# Side-chain replacements in a nanobody against 2-C-methyl-D-erythritol 2,4-cyclodiphosphate synthase

The target was bacterial 2-C-methyl-D-erythritol 2,4-cyclodiphosphate synthase.

Target sequence: MRVGIGFDAHRFTPGRPLVLGGVTIPYPLGLAGHSDADVILHALIDALLGAAAAGDIGRYFPPGEERYKGISSLKLLEKTKAILDERGYRVVNVDAVVVLEEPWLSNYRDEMREKIATVLSMDIEEVSIKAKTTEGLGFTGRKEGIAAYSVALLEKVDGGN

Starting nanobody, numbered sequentially along the chain: EVQLVESGGGVVQPGRSLRLSCAASGFTISSYIMSWVRQAPGKGLEWIGDILTGGNTNYNPSLKSLVTISRDDSTNTLYLQMNSLRAEDTAIYYCAKEDATPLFQFDLWGKGTLVTVSS

The predicted pose of the binder on its target:
């Protein structure tokens, strides 16, 4: 059994859709970044790569690839799954905390879990996403951006490669 | 034999719709990210969009409202639906298979099908 942790944060910006956990959420602002800036999926990718001791998201998905500008973070997650498969790992469970004041995410969490579980070949019951405020403290509390933490557990697949 | 064969191209009038097909053989298309790419005369390659193994689609933002990518797993066929065609949509249209592991690498391309938008 191997555990990894990931963290990511992105600033709010006008003129972009808000994408979290692979779900486009109605909101006046989105997040700034190179891809779709999905802070939940980026933290999860780092957790998965960290559990495999394979580096971080920047090692595999460097910025500046013009032909793939605007890439979906669900696609990055799918490529991460392929890296884990090549190394003989299976994803056991994942857990994430997204830290934000707005918007409320309760109506979207199950769809996020479904999309993540599909990409990682997991049962939805093995994917957990929680939303928290900081009660107004810090940059998330001032609504400057969104942060996410993720933890992932991997196991080695016996006779799998 | 591993190959991709596009079809459905031809001459169409502006404002019309056209559906392109890409028949895959030698592999299962639902196991890979599949893309549509086009090349207008004298221009470079332009990525249109893709479909992920789970069925989620992604599109070039400049084309998002004009195109739809779908896949029929029972016939192992990828589709591109194009609506409200304009003269600038005249191009050779390719389907491509993305490598499972390396990011942004297409390891199999079709021969392409020509779409000409003209009155």
């Amino acid at each position: 059994m191997r555990v990894g942790i990931g963290f990511d944060a992105h600033r709010f910006t006008p003129g972009r859709p808000l994408v979290l956990g692979g779900v486009t959420i109605p909101y006046p602002l989105g997040l700034a970044g190179h891809s779709d800036a999905d802070v939940i999926l980026h933290a999860l990718i780092d957790a998965l790569l960290g559990a495999a001791a394979a580096g971080d998201i920047g090692r595999y998905f460097p910025p500046g690839e013009e032909r793939y500008k605007g890439i979906s973070s669900l696609k990055l997650l799918e490529k991460t799954k392929a890296i884990l498969d090549e190394r003989g790992y299976r994803v056991v469970n994942v857990d994430a905390v997204v830290v934000l004041e707005e918007p409320w995410l309760s109506n979207y969490r199950d769809e996020m879990r479904e999309k993540i579980a599909t990409v990682l070949s997991m049962d939805i019951e093995e994917v957990s996403i929680k939303a928290k405020t900081t009660e107004g403290l810090g940059f998330t509390g001032r609504k400057e951006g969104i942060a996410a933490y993720s933890v992932a557990l991997l196991e080695k697949v016996d006779g799998g490669n | 034999e591993v190959q991709l064969v596009e079809s459905g191209g031809g001459v169409v009038q502006p404002g019309r719709s056209l559906r392109l097909s890409c028949a895959a053989s030698g592999f299962t298309i639902s196991s890979y990210i599949m893309s549509w790419v086009r090349q207008a005369p004298g221009k470079g390659l332009e990525w249109i969009g893709d479909i992920l193994t789970g069925g989620n689609t992604n599109y070039n933002p400049s084309l998002k409202s004009l195109v739809t990518i779908s896949r029929d797993d029972s016939t192992n066929t990828l589709y591109l639906q194009m609506n409200s065609l304009r003269a600038e949509d005249t191009a050779i249209y390719y389907c491509a298979k993305e490598d499972a592991t390396p990011l942004f690498q297409f390891d199999l391309w079709g021969k392409g099908t020509l779409v000409t938008v003209s009155s």

Every structure and change in binding described here was computed, so each is presumably a fair estimate, but none was measured.

## 1. I33->Q

The replacement I33->Q, in the binder's CDR1, was predicted to improve binding over the starting design. Isoleucine had rested against target K75 and E78, whose charged ends it could not hydrogen-bond. Glutamine still lay against K75 and formed hydrogen bonds to both side chains and to the K75 backbone. Binder G54 also gained a backbone hydrogen bond to target E78. An amide, which can both donate and accept, probably suited this patch of opposite charges. The mutant became the incumbent, the design on which further replacements were made and judged.

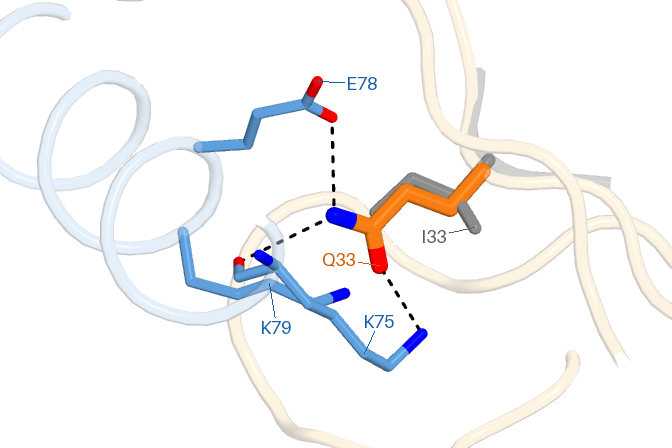
The I33->Q site, with the old side chain in gray, the new one in orange, and target K75, E78 and K79 in blue. Here and below, any dashes link polar atoms that lie close in one sampled model; only those that persist from model to model count as bonds in the text.

## 2. G54->I

Computed binding rose sharply with G54->I in CDR2. Glycine had offered only its backbone hydrogen bond to target E78. Isoleucine preserved that bond and reached target L74, T118 and V119. The likely benefit was burial of a largely nonpolar helical surface that glycine had no side chain to cover. I54 joined Q33 in the incumbent.

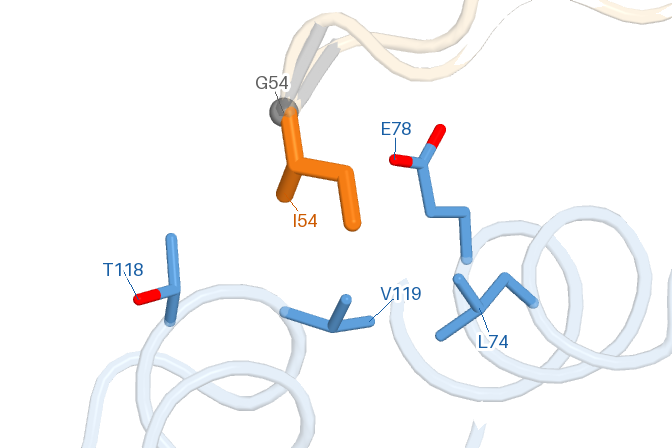
G54->I beside target L74, E78, T118 and V119.

## 3. L52->K

The CDR2 mutant L52->K was predicted to bind far worse than the incumbent. Leucine had nestled against target L74 and K75, but the lysine mutant could not be placed reliably on the target, leaving its contacts unknown. A positive charge was plausibly unwelcome between a hydrophobic residue and another lysine. L52 stayed.

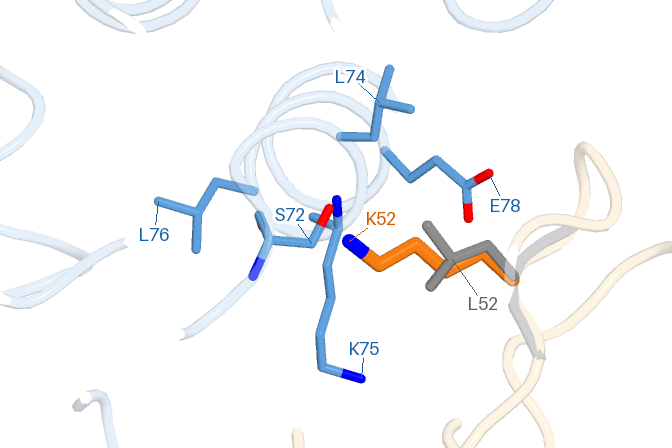
L52->K overlaid on the earlier design's pose, near target L74, K75 and E78.

## 4. N56->L

N56->L, also in CDR2, was expected to reduce affinity and was not kept. Asparagine had leaned on target L74, whereas leucine only grazed S72 and L74. Binder Q33 gained contact with target K79, and framework W47 with target Y68 and I71. However, binder I54 left target L74, binder T101 left target A82, and binder P102 lost its backbone hydrogen bond to target K79. The extra hydrophobicity seemed to shift the interface without improving the local fit.

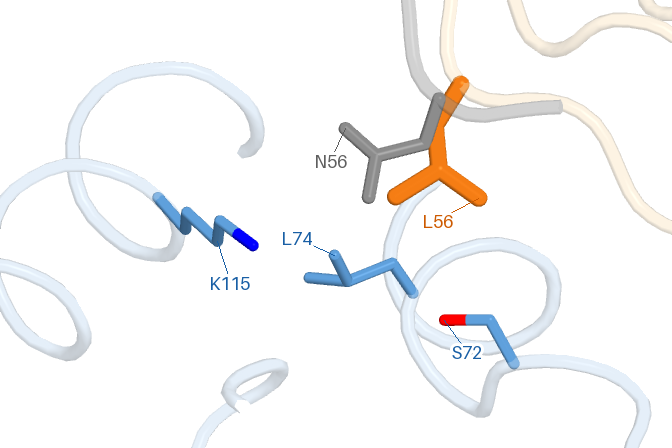
N56->L with target S72, L74 and K115.

## 5. D50->E

Computed binding was essentially unchanged by D50->E in CDR2. Both acids formed a salt bridge with target K75. The longer glutamate also lay along that lysine, while binder E98 lost its packing against target K79. Either length apparently delivered the negative charge adequately, and the incumbent kept D50.

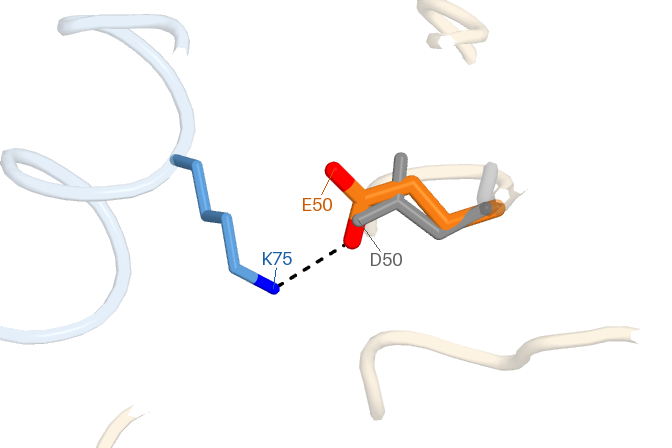
D50->E and target K75.

## 6. A100->N

With A100->N in CDR3, computed binding went down. Asparagine, like alanine, only brushed target K79 and A82, but the neighboring binder residue T101 lost contact with target A82 and I83. The larger side chain may have disturbed the loop while adding nothing of its own. Alanine was retained.

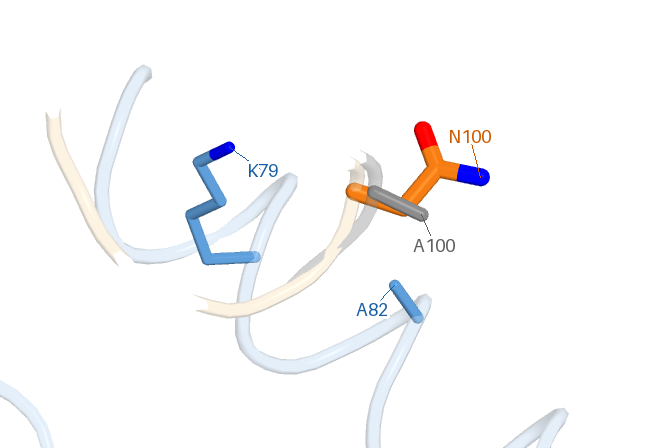
A100->N next to target K79 and A82.

## 7. F104->N

F104->N, further along CDR3, was predicted to weaken binding. The phenyl ring had lain against target Y68, I71 and K75, whereas asparagine made only a glancing contact with R67. Binder Q33 gained a hydrogen bond to target K79, and binder E98 stopped packing against that lysine. A small polar amide presumably could not stand in for a broad nonpolar face, and the mutant was dropped.

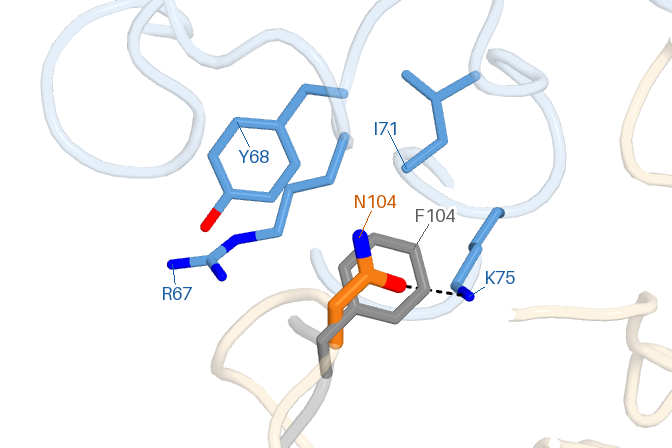
F104->N among target R67, Y68, I71 and K75.

## 8. F104->I

At the same position, F104->I was expected to reduce affinity greatly relative to the incumbent. Isoleucine nevertheless touched target Y68, I71 and K75, as phenylalanine had. Elsewhere in the loop, binder P102 met target Y60, while binder E98 lost packing against target K79 and binder T101 against target A82 and I83.

Together, the two mutants suggested that the flat ring helped seat CDR3 in a way that hydrophobicity alone could not. The wider loop disturbance might explain why isoleucine fared worse than asparagine, since its own contacts did not. F104 remained.

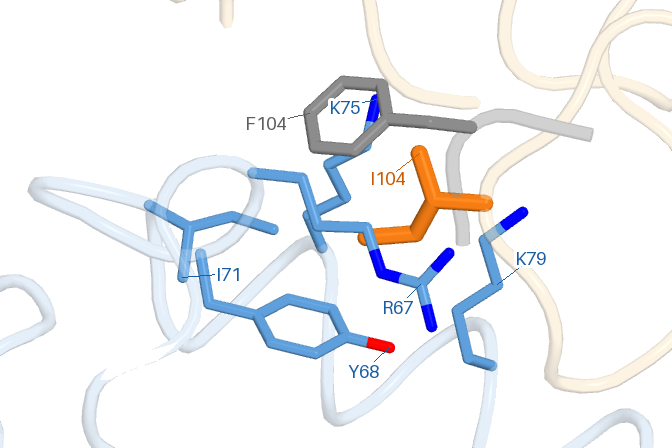
F104->I with target R67, Y68, I71, K75 and K79.

## 9. L103->E

Computed binding fell steeply for L103->E in CDR3. Leucine had sat among target F61, Y68, I71, K75, L76 and K79. Glutamate gave up these contacts for a backbone hydrogen bond to target R67. Its binder neighbors found new partners, including F104 with target F61, but the packing of binder E98 and T101 against target K79, A82 and I83 was lost. Despite the nearby lysines, the site was probably too nonpolar to repay stripping water from a carboxylate. The incumbent stood.

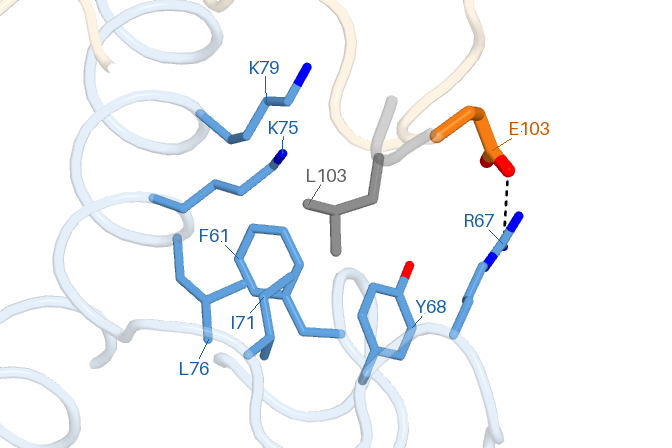
L103->E amid target residues including F61, R67, Y68, I71 and L76.

## 10. L103->Y

The mutant L103->Y was also predicted to bind far worse and was discarded. Tyrosine held no consistent contact with the target, vacating leucine's place beside F61 and L76. Binder P102 reached target Y60 and I83, while binder E98 and T101 lost the same packing as in the glutamate mutant. The long, rigid ring and its hydroxyl seemed ill matched to a site that accommodated a compact aliphatic group.

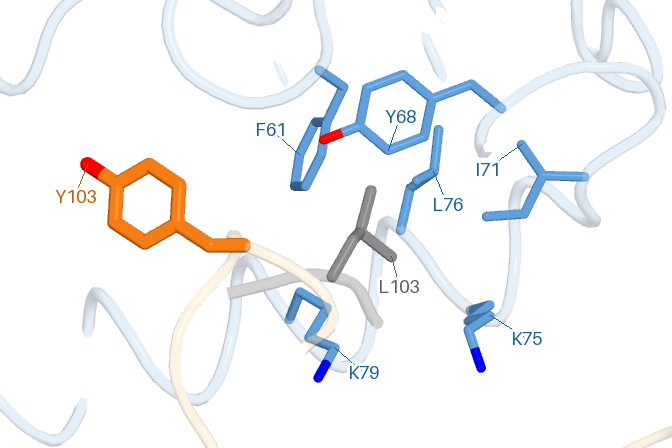
L103->Y with target F61, Y68, I71, K75, L76 and K79.

## 11. A100->Y

A100->Y in CDR3 lowered the expected affinity. Where alanine had scarcely reached the target, tyrosine made a backbone hydrogen bond to K79 and rested on A82. Binder T101, however, lost its own contact with target A82, as it had with asparagine at position 100. Both results hinted that a small residue here let its neighbor settle against the helix, so a gain in one residue's contacts could mislead. A100 stayed.

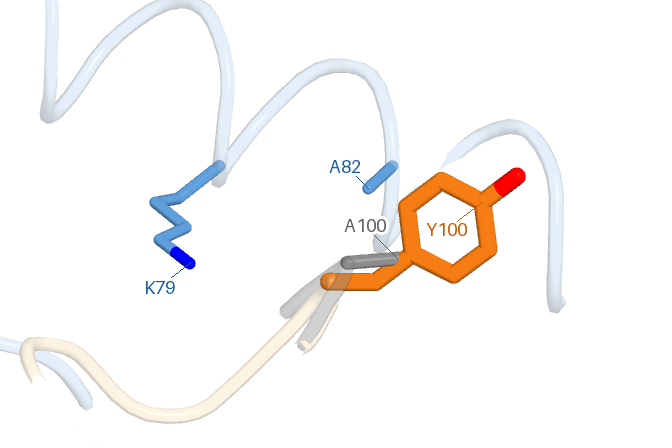
A100->Y alongside target K79 and A82.

## 12. P102->E

The CDR3 replacement P102->E was expected to enhance affinity. Glutamate made the same backbone hydrogen bond to target K79 as proline, with no salt bridge, so its direct contacts did not explain the gain. Elsewhere, binder W47 and N58 came against target I71, and N58 hydrogen-bonded to the backbone of target S72. Binder Q33 lost packing against target K75, and binder L103 against target I71.

A freer backbone, or a negative charge near a lysine-rich surface, may have helped. E102 was carried forward with Q33 and I54 in the new incumbent.

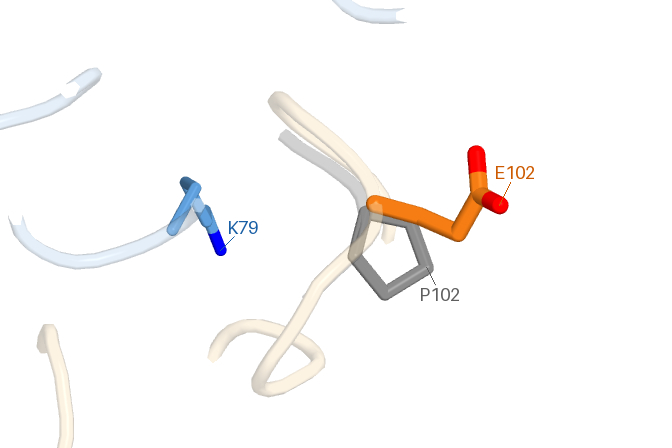
P102->E and target K79.

## 13. T53->R

T53->R in CDR2 left predicted binding about level with that incumbent. Arginine kept threonine's packing and backbone hydrogen bond to target E78, traded the side-chain hydrogen bond for a salt bridge, and bonded to the backbone of target V119. Binder Q33 and L103 regained their lost packing, but the recent contacts of binder W47 and N58 disappeared. Gains and losses may have canceled, and T53 was kept.

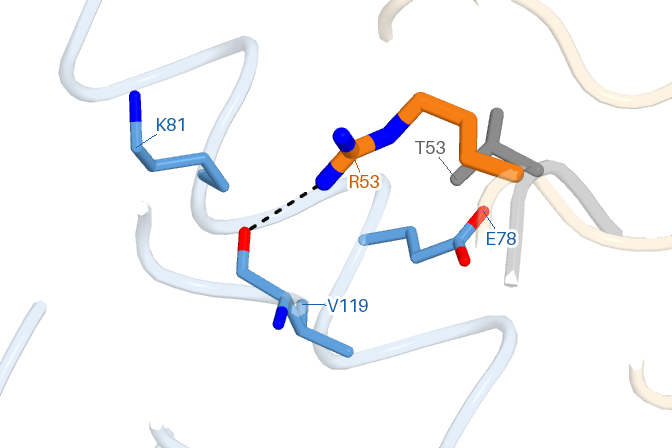
T53->R near target E78, K81 and V119.

## 14. E98->W

A large drop in computed binding followed E98->W in CDR3. Glutamate had formed salt bridges with target K75 and K79. With tryptophan, no trustworthy arrangement of the complex emerged. Loss of the charge pairing was a likely cause, although the ring's bulk could also have contributed. E98 remained in place.

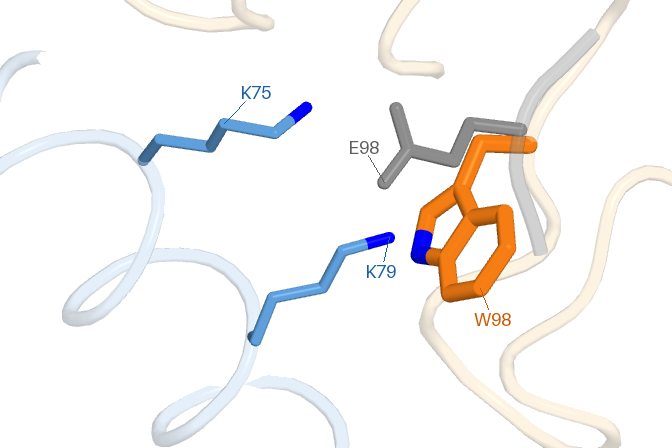
E98->W superimposed on the earlier design's pose, with target K75 and K79.

## 15. I54->N

The CDR2 mutant I54->N was predicted to bind much worse and was set aside. Isoleucine in the incumbent had covered target K115, T118 and V119. Asparagine kept the backbone hydrogen bond to target E78 but touched only V119 of that patch. Binder W47 and N58 also lost their contacts, although binder L52 gained one with target E78 and binder L103 with target I71. Since glycine, isoleucine and asparagine all made the backbone bond, isoleucine's advantage most likely lay in its nonpolar side chain.

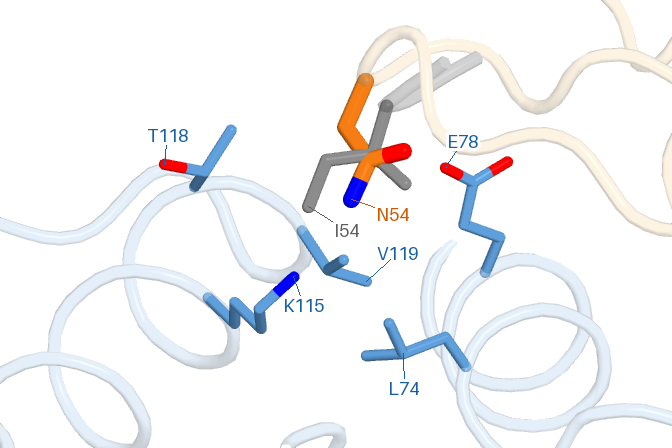
I54->N beside target L74, E78, K115, T118 and V119.

## 16. L103->N

L103->N in CDR3 was expected to reduce affinity severely. In the incumbent, leucine had contacted target F61, K75 and L76. Asparagine instead met F61, Y68 and K79, and binder N58 lost its hydrogen bond to the backbone of target S72. Asparagine is close to leucine in size, so polarity was the probable problem. With the glutamate and tyrosine results, this pointed to a need for both moderate size and nonpolar character. L103 was retained.

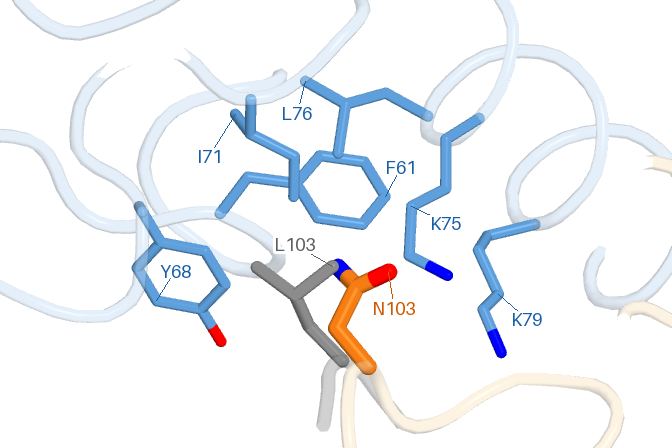
L103->N among target F61, Y68, I71, K75, L76 and K79.

## 17. D99->S

D99->S in CDR3 made no appreciable difference to computed binding. Both residues hydrogen-bonded to target K79 through their backbone, and binder Q33 added a hydrogen bond to the same lysine. The side chain apparently mattered little because the main chain made the contact. The incumbent kept D99.

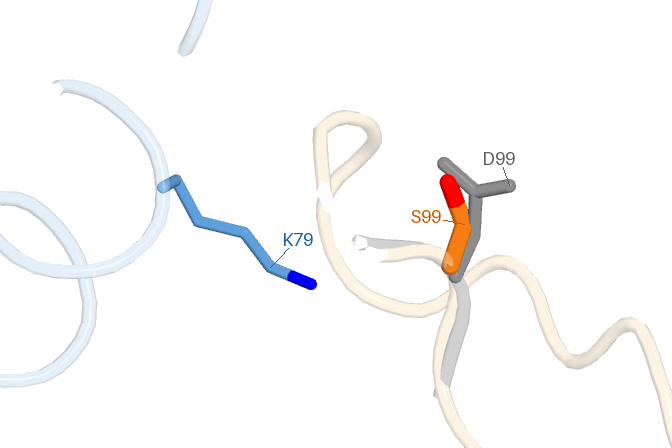
D99->S next to target K79.

## What the predictions favored

The best design overall carried I33->Q + G54->I + P102->E and was predicted to bind far better than the starting nanobody, with a confidently modeled interface.

Final sequence: EVQLVESGGGVVQPGRSLRLSCAASGFTISSYQMSWVRQAPGKGLEWIGDILTIGNTNYNPSLKSLVTISRDDSTNTLYLQMNSLRAEDTAIYYCAKEDATELFQFDLWGKGTLVTVSS

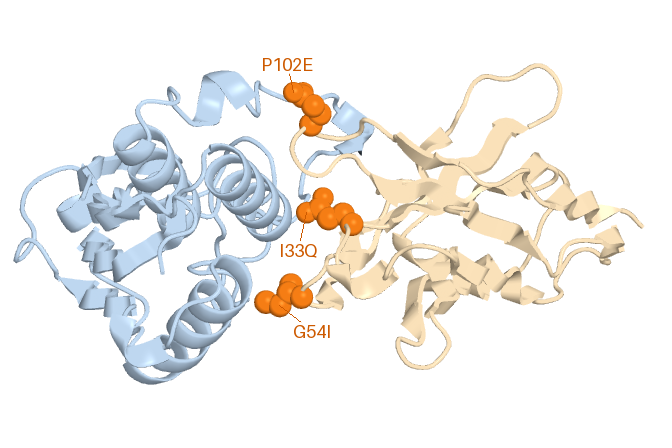
The whole final complex, with the target in pale blue, the binder in pale orange, and the side chains from I33->Q + G54->I + P102->E as orange spheres.

The predictions favored polar partners for the target's charged helix residues K75, E78 and K79. On the binder, these were glutamine at 33, an acid at 50, glutamate at 98, and threonine or arginine at 53. Binder positions 99 and 102 held target K79 through their backbones. Position 99 accepted aspartate or serine, while 102 did better with glutamate than proline, for uncertain reasons.

Around this polar center, the predictions favored nonpolar side chains of particular shapes. Binder L52 lay against target L74 and K75, and binder I54 covered the patch around target T118 and V119. In CDR3, leucine at 103 fitted beside target F61 and L76, and phenylalanine at 104 met target Y68 and K75.

The replacements to avoid, judging by predicted binding, were lysine at binder position 52, glycine or asparagine at 54, leucine at 56 and tryptophan at 98. Enlarging A100, putting a polar, charged or bulky side chain at 103, and removing the ring at 104 were also disfavored.